# Nanobody substitutions against an LLM class flavin-dependent oxidoreductase

The target is an LLM class flavin-dependent oxidoreductase from an Alphaproteobacteria bacterium.

Target sequence: MNFGIRRVGTIADGWMTHSVSPGGFQRSWDFILKVGRESGRDMLAFDNVLYHHINVNADKQEALADSKKFLDLYYSADYTKARWEAWLTYGSPRECVEHIKRFKASGCRRITFRISTMGDPMAQLRRLVEDVLPYVD

Starting nanobody (VHH), numbered sequentially along the chain: QVQLVESGGGLVQPGGSLRLSCAASGFFKGFSNMYWVRQAPGKGPEWLSHMFLEDGTTKYTDSVKGRFTISRDNAKNTLYLQMNSLKPDDTAVYYCVAQSFGDGSDFYWGQGTQVTVSS

Computed backbone of the complex, before any changes:
């Protein structure tokens, strides 16, 4: 899986999405693959990107509270908990690895993460790069 | 519960412009993504443009970037695709597609509108 933090991205040939859980991603991707294959298209080169949020913190309750505060402020809105959970990977490094692996199993090929913290984003980036990304492959 | 109806297709000469509309009736609360998807004769569906409904962020495939613009009028529950500098290769049926969020995410399609670019 080609995994990294991306700030801007386009796909030459593929599908981009937000706000889906691993199950939702799988349902959507399976449909896209089916329609593409029925059209005679080689879907091996057809790409996908999930735009997603992350907050890495050993204390899962702190990760959630911090990320919810960030997202509520950033979007100036009062979204439901189900909506936030569809956008967000959060918790300890192990919990983040497990959640990202569920996306991989759903067929997700690339995830662009937005670090979603009211704290130090460089500390979050370090945890993502050092404690999460090496273990999702 | 959501119905999507596209309009604005038609015959246009190369270099011309069209604006497609997608009128949404019903309820948008469960949706996070809107797309324009086209299918040309003998080709698979092409997911051209994307709007994230929460902040209006837009993305495009390389084939239409700079020529096509997706936009939305929230007051009218209408999604638009402004298509400029049209080419014969843009000939296709164009679909408006909405996607619900979360684990039960699914796609909701309009009926499609034909765009034909020919002299």
């Amino acid at each position: 899986m080609n995994f990294g933090i991306r700030r801007v991205g386009t796909i030459a040939d593929g599908w981009m999405t937000h706000s889906v859980s691993p199950g939702g991603f799988q349902r959507s991707w399976d449909f896209i693959l089916k329609v593409g294959r029925e059209s005679g298209r080689d879907m091996l080169a057809f790409d996908n990107v999930l735009y997603h949020h992350i907050n890495v913190n050993a204390d899962k309750q702190e990760a959630l509270a911090d990320s919810k505060k960030f997202l509520d402020l950033y979007y100036s809105a009062d979204y439901t908990k189900a909506r936030w959970e569809a956008w967000l990977t959060y918790g300890s490094p192990r919990e983040c690895v497990e959640h990202i692996k569920r996306f991989k199993a759903s067929g997700c090929r690339r995830i662009t993460f937005r670090i979603s913290t009211m704290g130090d984003p460089m500390a979050q980036l370090r945890r993502l790069v050092e404690d999460v990304l090496p273990y999702v492959d | 519960q959501v119905q999507l109806v596209e309009s604005g297709g038609g015959l246009v000469q190369p270099g011309g412009s069209l604006r497609l509309s997608c009128a949404a009736s019903g309820f948008f609360k469960g949706f996070s993504n809107m797309y324009w998807v086209r299918q040309a004769p003998g080709k698979g569906p092409e997911w051209l443009s994307h709007m994230f409904l929460e902040d209006g962020t837009t993305k495009y495939t390389d084939s239409v970037k700079g020529r096509f613009t997706i936009s939305r009028d929230n007051a009218k529950n209408t999604l638009y695709l402004q298509m400029n500098s049209l080419k014969p290769d843009d000939t296709a049926v164009y679909y408006c597609v909405a996607q619900s969020f979360g684990d039960g995410s699914d796609f909701y399609w309009g009926q499609g509108t034909q765009v034909t670019v020919s002299s």

All structures and effects on binding here are computed from predicted models of the interface, and none is measured.

## Step 1: Tyr35 to Phe

The starting nanobody is the first template, meaning the best design so far. Its Tyr35, in CDR1, becomes Phe. The tyrosine rests against target Trp15 and hydrogen bonds to target Trp15, Thr17 and the Met16 backbone.

The modelled interaction gets weaker, so Tyr35 stays. The binder sits differently, with Phe35 only grazing target Trp15 and Ile32. Keeping a bulky ring without its hydroxyl probably suits this polar spot poorly.

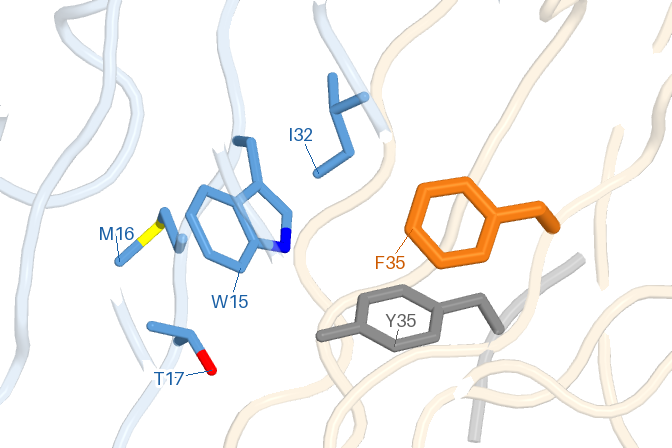
Tyr35 to Phe, with the old side chain in gray, the new one in orange and target Trp15, Met16, Thr17 and Ile32 in blue. Each close-up shows one of several predicted models, with close polar atoms joined by dashes; the description keeps to bonds found in a majority of the models.

## Step 2: Phe101 to Leu

Leucine replaces CDR3 residue Phe101, which lies against target Ser19, Ala82 and Arg83.

This variant underperforms in silico and is dropped. Leu101 makes only light contact with target Tyr79 and Arg83. Nearby, binder Asp103 loses a hydrogen bond to target Ser21 and gains a salt bridge with target Arg27. Leucine may be too small to cover the surface that the ring does.

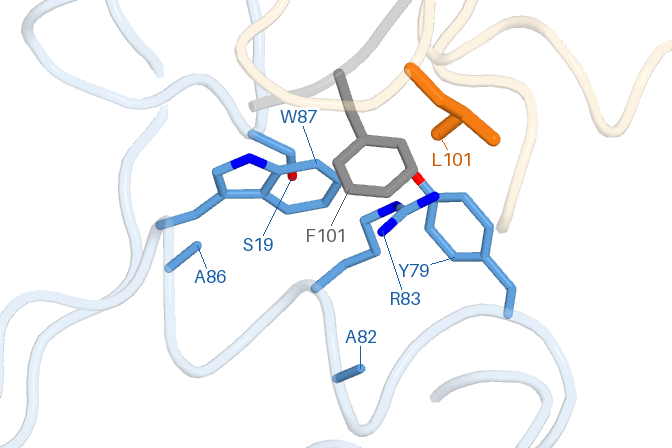
Phe101 to Leu, with target Ser19, Tyr79, Ala82 and Arg83.

## Step 3: His50 to Leu

His50, in CDR2, becomes Leu. The histidine only brushes target Met16, Thr17 and His18.

The modelled interaction gets stronger, and Leu50 joins the template. It packs against target Met16, Thr17 and Tyr51, while binder Phe52 trades contact with target Trp87 for Tyr51. Binder Phe101 and Trp109 lose touch with target Ala82 and Phe31, respectively. A nonpolar side chain likely fits the methionine and tyrosine surface better than a polar imidazole.

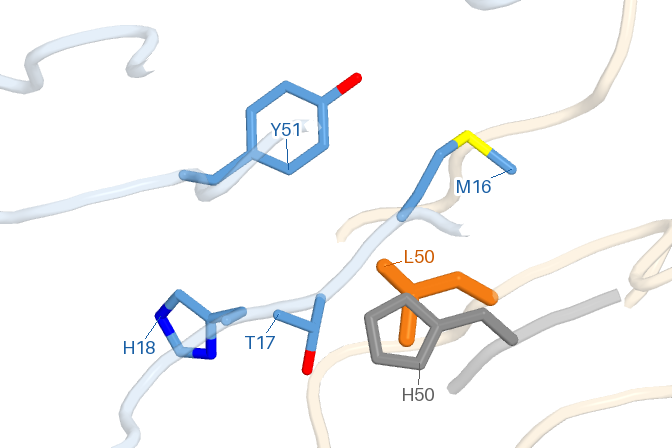
His50 to Leu, with target Met16, Thr17, His18 and Tyr51.

## Step 4: Lys29 to Tyr, Tyr35 to Phe, Asp55 to Trp

In CDR1, Lys29 becomes Tyr and Tyr35 becomes Phe, while Asp55 in CDR2 becomes Trp. In the template, Lys29 has no consistent partner, Tyr35 hydrogen bonds along target Trp15 to Thr17, and Asp55 touches target Tyr74.

The combination underperforms in silico by a wide margin and is discarded. No reliable binding arrangement is predicted, so new contacts cannot be described. Phe35, already unfavorable alone, probably contributes, though the other substitutions may add to the loss.

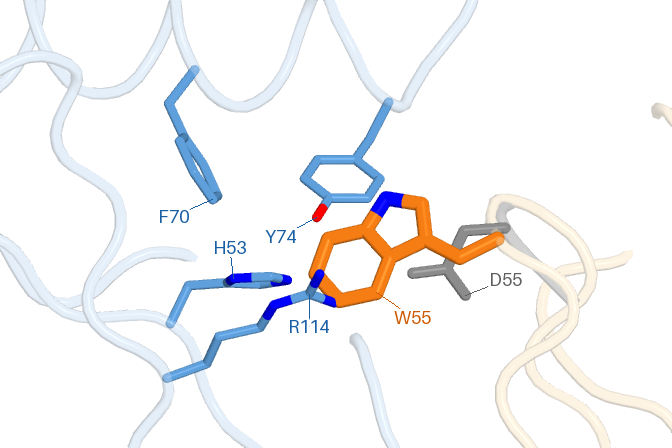
Asp55 to Trp, overlaid on the template's pose, with target His53, Phe70, Tyr74 and Arg114.

## Step 5: Tyr35 to Thr, Phe101 to Trp, Gly104 to Ser

Tyr35 becomes Thr, and in CDR3 Phe101 becomes Trp and Gly104 becomes Ser. Beforehand, Tyr35 bonds to target Trp15, Met16 and Thr17, Phe101 leans on target Trp87, and Gly104 skims target Arg27.

This design outperforms the template in silico, and all three substitutions carry forward. Trp101 lies against Ala82, Arg83 and Ala86 on a target helix, and its backbone hydrogen bonds to target Ser21. Thr35 has no persistent contact, and Ser104 still only skims target Arg27. Elsewhere, binder Ser32 gains a bond to the target Ser19 backbone and binder Gln99 reaches target Val20, while binder Ser105 loses a bond to target Ser28.

The broad indole is a plausible source of the gain, but no variant isolates it. The Tyr35 hydrogen bonds are evidently dispensable in this combination.

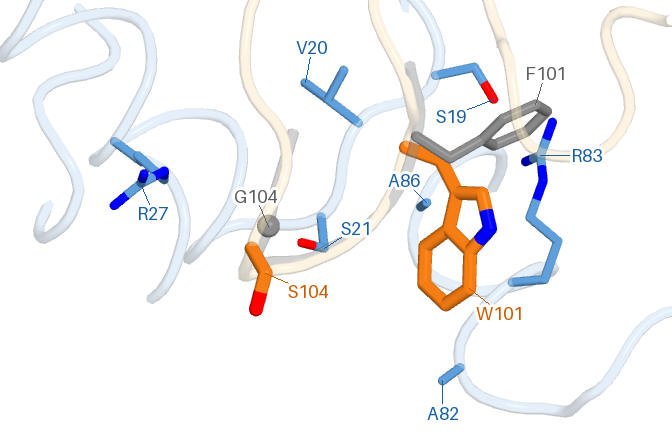
Phe101 to Trp and Gly104 to Ser, with target Ser21, Arg27, Ala82, Arg83 and Ala86.

## Step 6: Ser105 to Arg

Arginine replaces Ser105, a CDR3 residue whose backbone hydrogen bonds to target Arg27.

The modelled interaction gets much weaker, and the template keeps Ser105. The binder can no longer be placed with confidence. A long, positive side chain may crowd the target helix or be repelled by its Arg27.

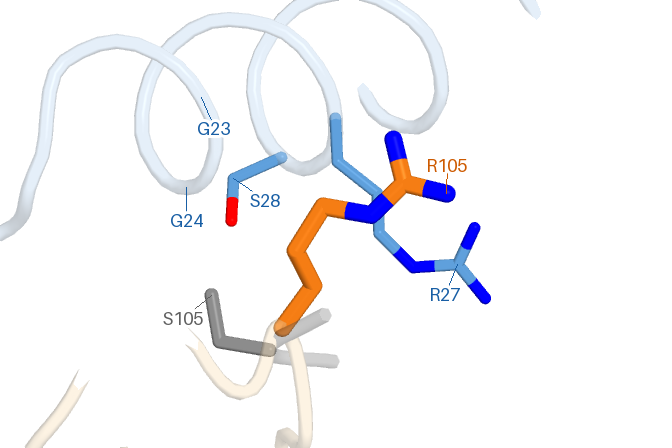
Ser105 to Arg, overlaid on the template's pose, with target Gly23, Gly24, Arg27 and Ser28.

## Step 7: Phe52 to His

Phe52 in CDR2, which contacts the rings of target His18 and Tyr51, becomes His.

In silico the variant underperforms heavily, so Phe52 remains. The prediction yields no dependable complex. Histidine is smaller and more polar, and may be a poor substitute in this aromatic cluster.

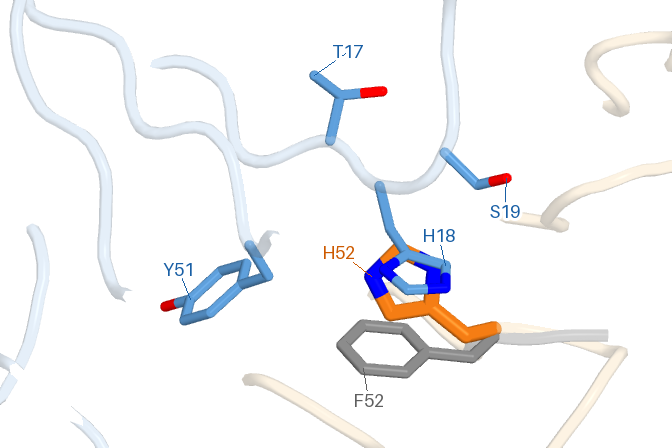
Phe52 to His, overlaid on the template's pose, with target His18 and Tyr51.

## Step 8: Asp55 to Leu, Trp101 to Met, Ser104 to Gly

Binder Asp55 becomes Leu, Trp101 becomes Met and Ser104 returns to Gly. Asp55 lightly touches target Tyr74 and Arg114, as Ser104 does target Arg27. Trp101 covers target Ala82, Arg83 and Ala86 and bonds through its backbone to target Ser21.

The result is a far weaker modelled interaction, and none of the three is kept. The binder's position is uncertain. Losing the ring at 101 would fit step 2, but the effects cannot be separated.

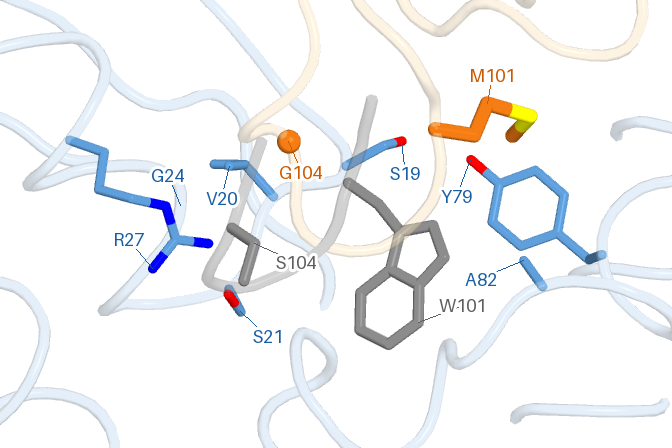
Trp101 to Met and Ser104 to Gly, with target Ser19, Ser21, Arg27, Tyr79 and Ala82.

## Step 9: Leu50 to His

Binder Leu50, seated against target Met16, Thr17 and Tyr51, reverts to His.

The reversion greatly underperforms in silico, and Leu50 stays. His50 contacts target Trp15 and Met16 but no longer packs against Tyr51. Despite some new contacts elsewhere, binder Ser32 and Asn33 lose their bonds to the target backbone at Ser19 and His18. Together with step 3, this suggests that leucine suits the patch and may also help position CDR1.

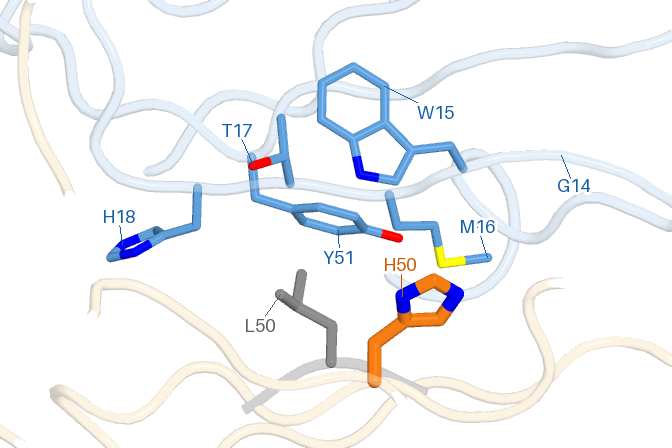
Leu50 to His, with target Trp15, Met16, Thr17 and Tyr51.

## Step 10: Glu54 to Phe, Trp101 to Phe, Gly102 to His

Glu54 in CDR2 and Trp101 in CDR3 both become Phe, and Gly102 becomes His. Glu54 hydrogen bonds to target His18 and lies against it and target Trp87. Trp101 engages target Ser21 and the helix around Arg83, while Gly102 just reaches target Ser21 and Gly24.

The modelled interaction weakens sharply, leaving the template unchanged. No trustworthy arrangement emerges. Earlier templates accommodate Phe101, so the lost Glu54 bond or the bulk at 102 may matter, though neither is tested alone.

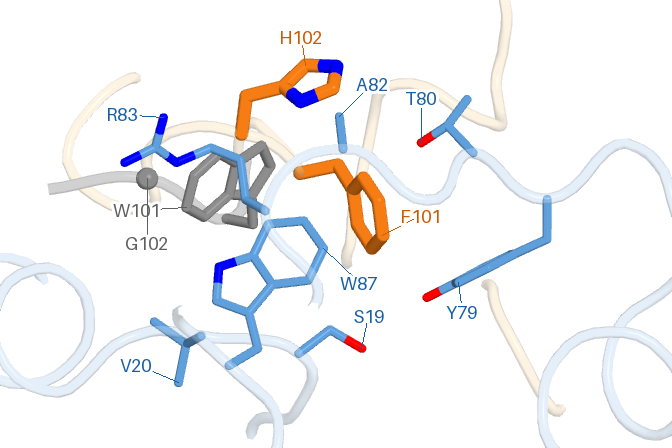
Trp101 to Phe and Gly102 to His, with target Ser19, Tyr79, Arg83 and Trp87.

## Step 11: Asn33 to Ser

Serine replaces CDR1 residue Asn33, which hydrogen bonds to target Thr17 and the His18 backbone.

The design falls far below the template in silico and is set aside. Ser33 finds no stable partner. Binder Ser32 and Trp101 also lose bonds to the target backbone, although binder Gly102 gains one. Serine is probably too short to replace the amide, which seems to keep the binder aligned with this target loop.

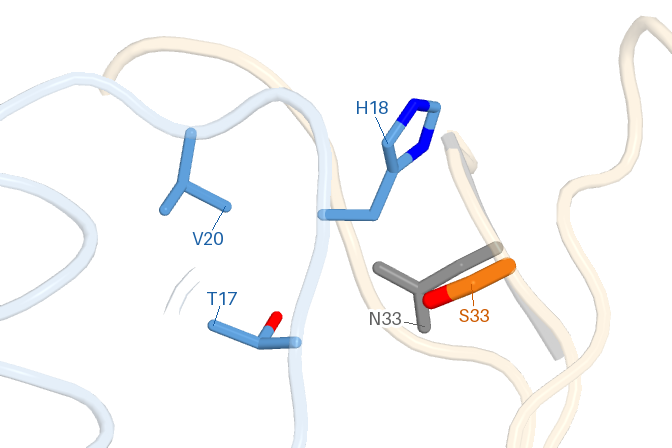
Asn33 to Ser, with target Thr17, His18 and Val20.

## Step 12: Asp55 to Phe

Binder Asp55, in glancing contact with target Tyr74 and Arg114, becomes Phe.

A much weaker modelled interaction follows, so Asp55 is retained. The predicted complex is unreliable, and the aspartate's sparse contacts do not explain so large a loss. Its charge may complement target Arg114, or the ring may not fit.

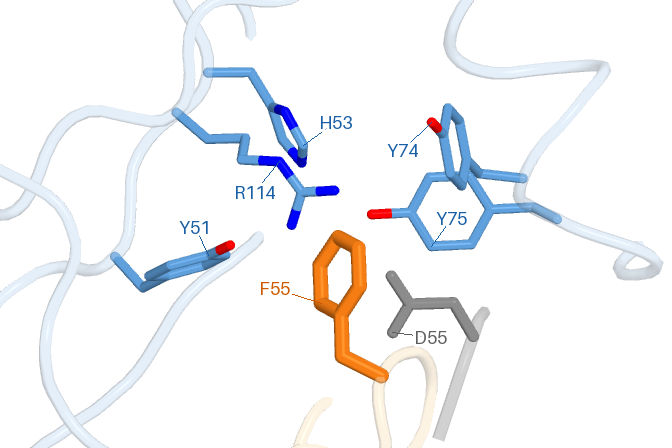
Asp55 to Phe, with target Tyr51, Tyr74, Tyr75 and Arg114.

## Step 13: Ser32 to Phe, Leu50 to His, Ser105 to Glu

Ser32 in CDR1 becomes Phe, Leu50 becomes His and Ser105 becomes Glu. Ser32 sits against target Ser19 and bonds to its backbone. Leu50 contacts target Met16, Thr17 and Tyr51, and the Ser105 backbone bonds to target Arg27.

The trio underperforms severely in silico and is not adopted. There is no credible placement to inspect. His50 alone is very costly in step 9, so this says little about the other two substitutions.

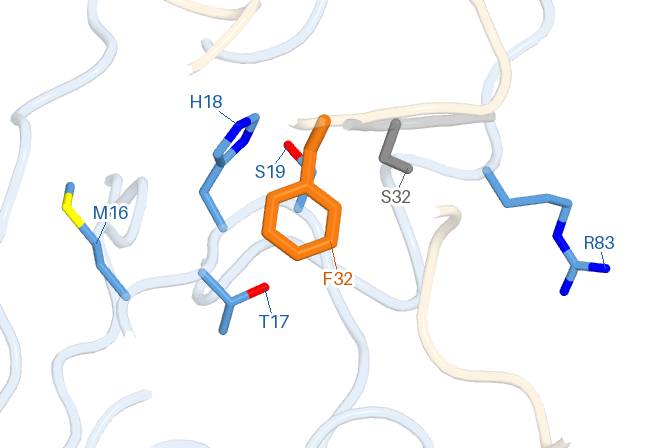
Ser32 to Phe, with target His18, Ser19 and Arg83.

## Step 14: Ser32 to Tyr, Asn33 to Glu, Phe52 to Ala

Binder Ser32 becomes Tyr, Asn33 becomes Glu and Phe52 becomes Ala. Ser32 and Asn33 hydrogen bond along target Thr17 to Ser19, and Phe52 rests on target His18 and Tyr51.

The modelled interaction gets far weaker, and the template stands. The prediction does not settle on a binding mode. All three substitutions alter contacts around target His18, so any of them could be responsible.

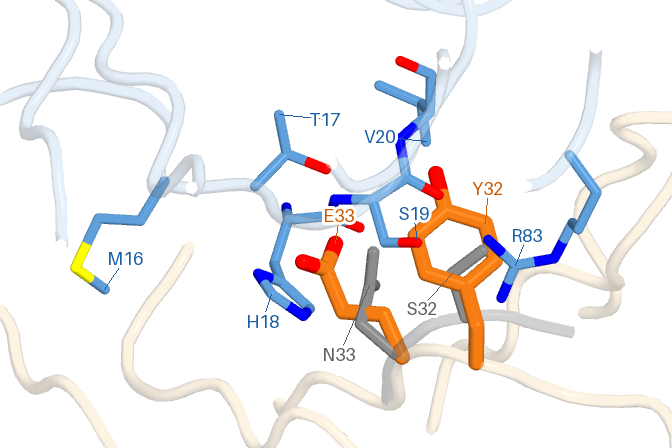
Ser32 to Tyr and Asn33 to Glu, overlaid on the template's pose, with target Thr17, His18, Ser19 and Arg83.

## Step 15: Phe107 to Leu

Leucine replaces Phe107 in CDR3, whose ring nestles among target Trp15, Ser28, Phe31 and Ile32.

This substitution underperforms by a large margin in silico, so Phe107 is kept. Leu107 packs only against target Ser28. More distant contacts go too, including binder Glu54 with target Trp87 and binder Asp62 with target Ala12. The full ring is probably needed to span this largely hydrophobic patch.

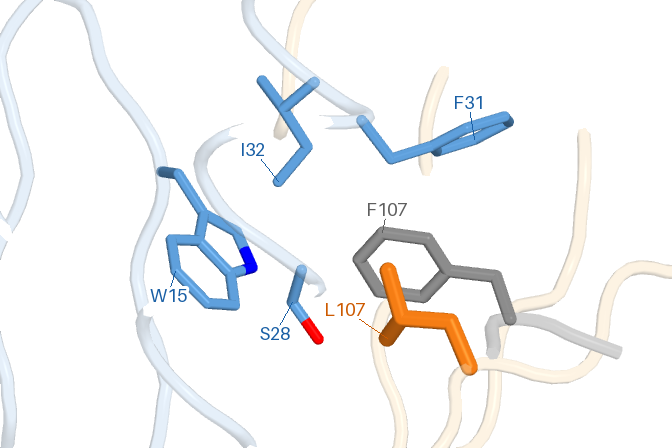
Phe107 to Leu, with target Trp15, Ser28, Phe31 and Ile32.

## Step 16: Gly102 to Lys, Asp103 to Trp, Ser104 to Gly

In CDR3, Gly102 becomes Lys, Asp103 becomes Trp and Ser104 becomes Gly. Asp103 hydrogen bonds to target Ser21 through both backbone and side chain, and touches target Gly23. Gly102 grazes target Ser21 and Gly24, and Ser104 grazes target Arg27.

The modelled interaction is greatly weakened, and the variant is dropped. Its contacts cannot be read reliably. Large side chains may not fit so close to the target, and the Asp103 carboxylate is gone, but no single cause is isolated.

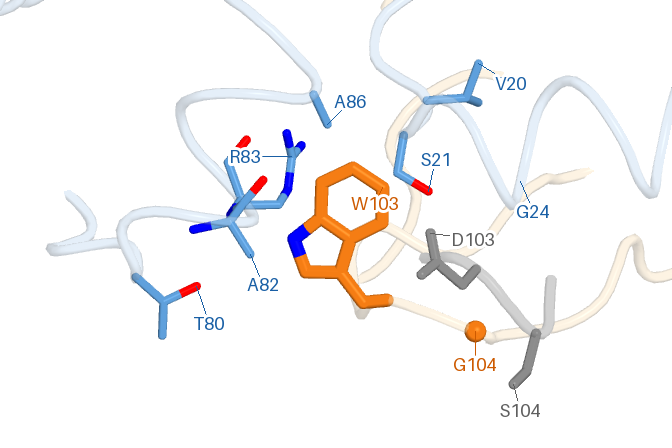
Asp103 to Trp and Ser104 to Gly, overlaid on the template's pose, with target Ser21, Gly24, Ala82 and Arg83.

## Step 17: Ser32 to Tyr

Binder Ser32, which touches target Ser19 and bonds to its backbone, becomes Tyr on its own.

In silico this design underperforms substantially, so Ser32 stays. No convincing complex is predicted. Tyrosine also has a hydroxyl, but its ring likely holds it too far out for the same bond and crowds the target loop.

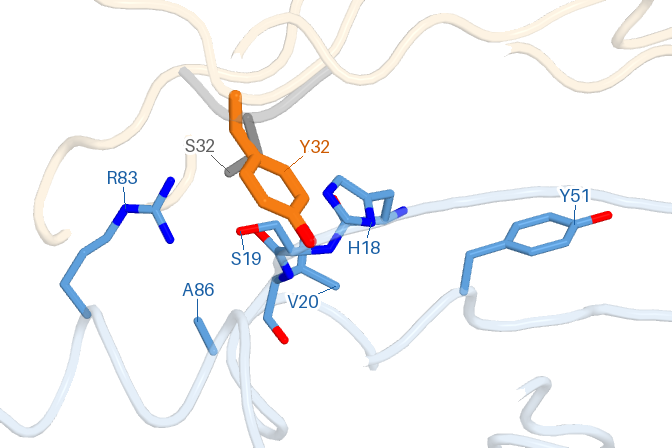
Ser32 to Tyr, overlaid on the template's pose, with target His18, Ser19, Val20 and Arg83.

## The final design

The best design is the template from step 5, carrying Tyr35 to Thr, His50 to Leu, Phe101 to Trp and Gly104 to Ser. It far outperforms the starting nanobody in silico, and its interface is predicted with confidence.

Final sequence: QVQLVESGGGLVQPGGSLRLSCAASGFFKGFSNMTWVRQAPGKGPEWLSLMFLEDGTTKYTDSVKGRFTISRDNAKNTLYLQMNSLKPDDTAVYYCVAQSWGDSSDFYWGQGTQVTVSS

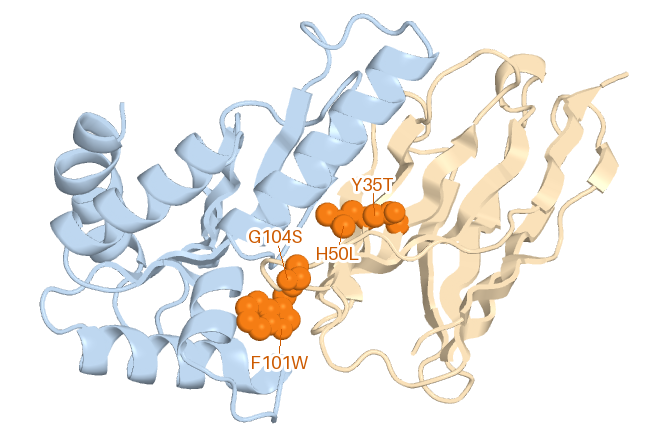
The whole final complex, with the target in pale blue, the binder in pale orange and side chains that differ from the start as orange spheres.

## What this target wants from a binder

The predictions favor nonpolar side chains that fill their sites: Leu50 against target Met16 and Tyr51, Phe52 against target His18 and Tyr51, and Phe107 among target Trp15, Phe31 and Ile32. They also favor a large aromatic residue at binder position 101, although Trp101 is supported only together with Thr35 and Ser104.

Along target Thr17 to Ser21, the models favor compact hydrogen bonding residues: Ser32, Asn33 and, on less direct evidence, Asp103. Binder Glu54 and Gln99 add hydrogen bonds, Asp106 pairs with target Arg27, and framework residues such as Pro45, Trp47 and Asp62 extend the interface, though none of these is varied alone.

The predictions argue against large rings at binder positions 32 and 55, histidine at 50 or 52, serine at 33, phenylalanine at 35, arginine at 105 and leucine at 101 or 107. Contacts alone are an incomplete guide to what they favor: well-connected Tyr35 can be replaced in a suitable combination, while lightly engaged Asp55 is best left in place.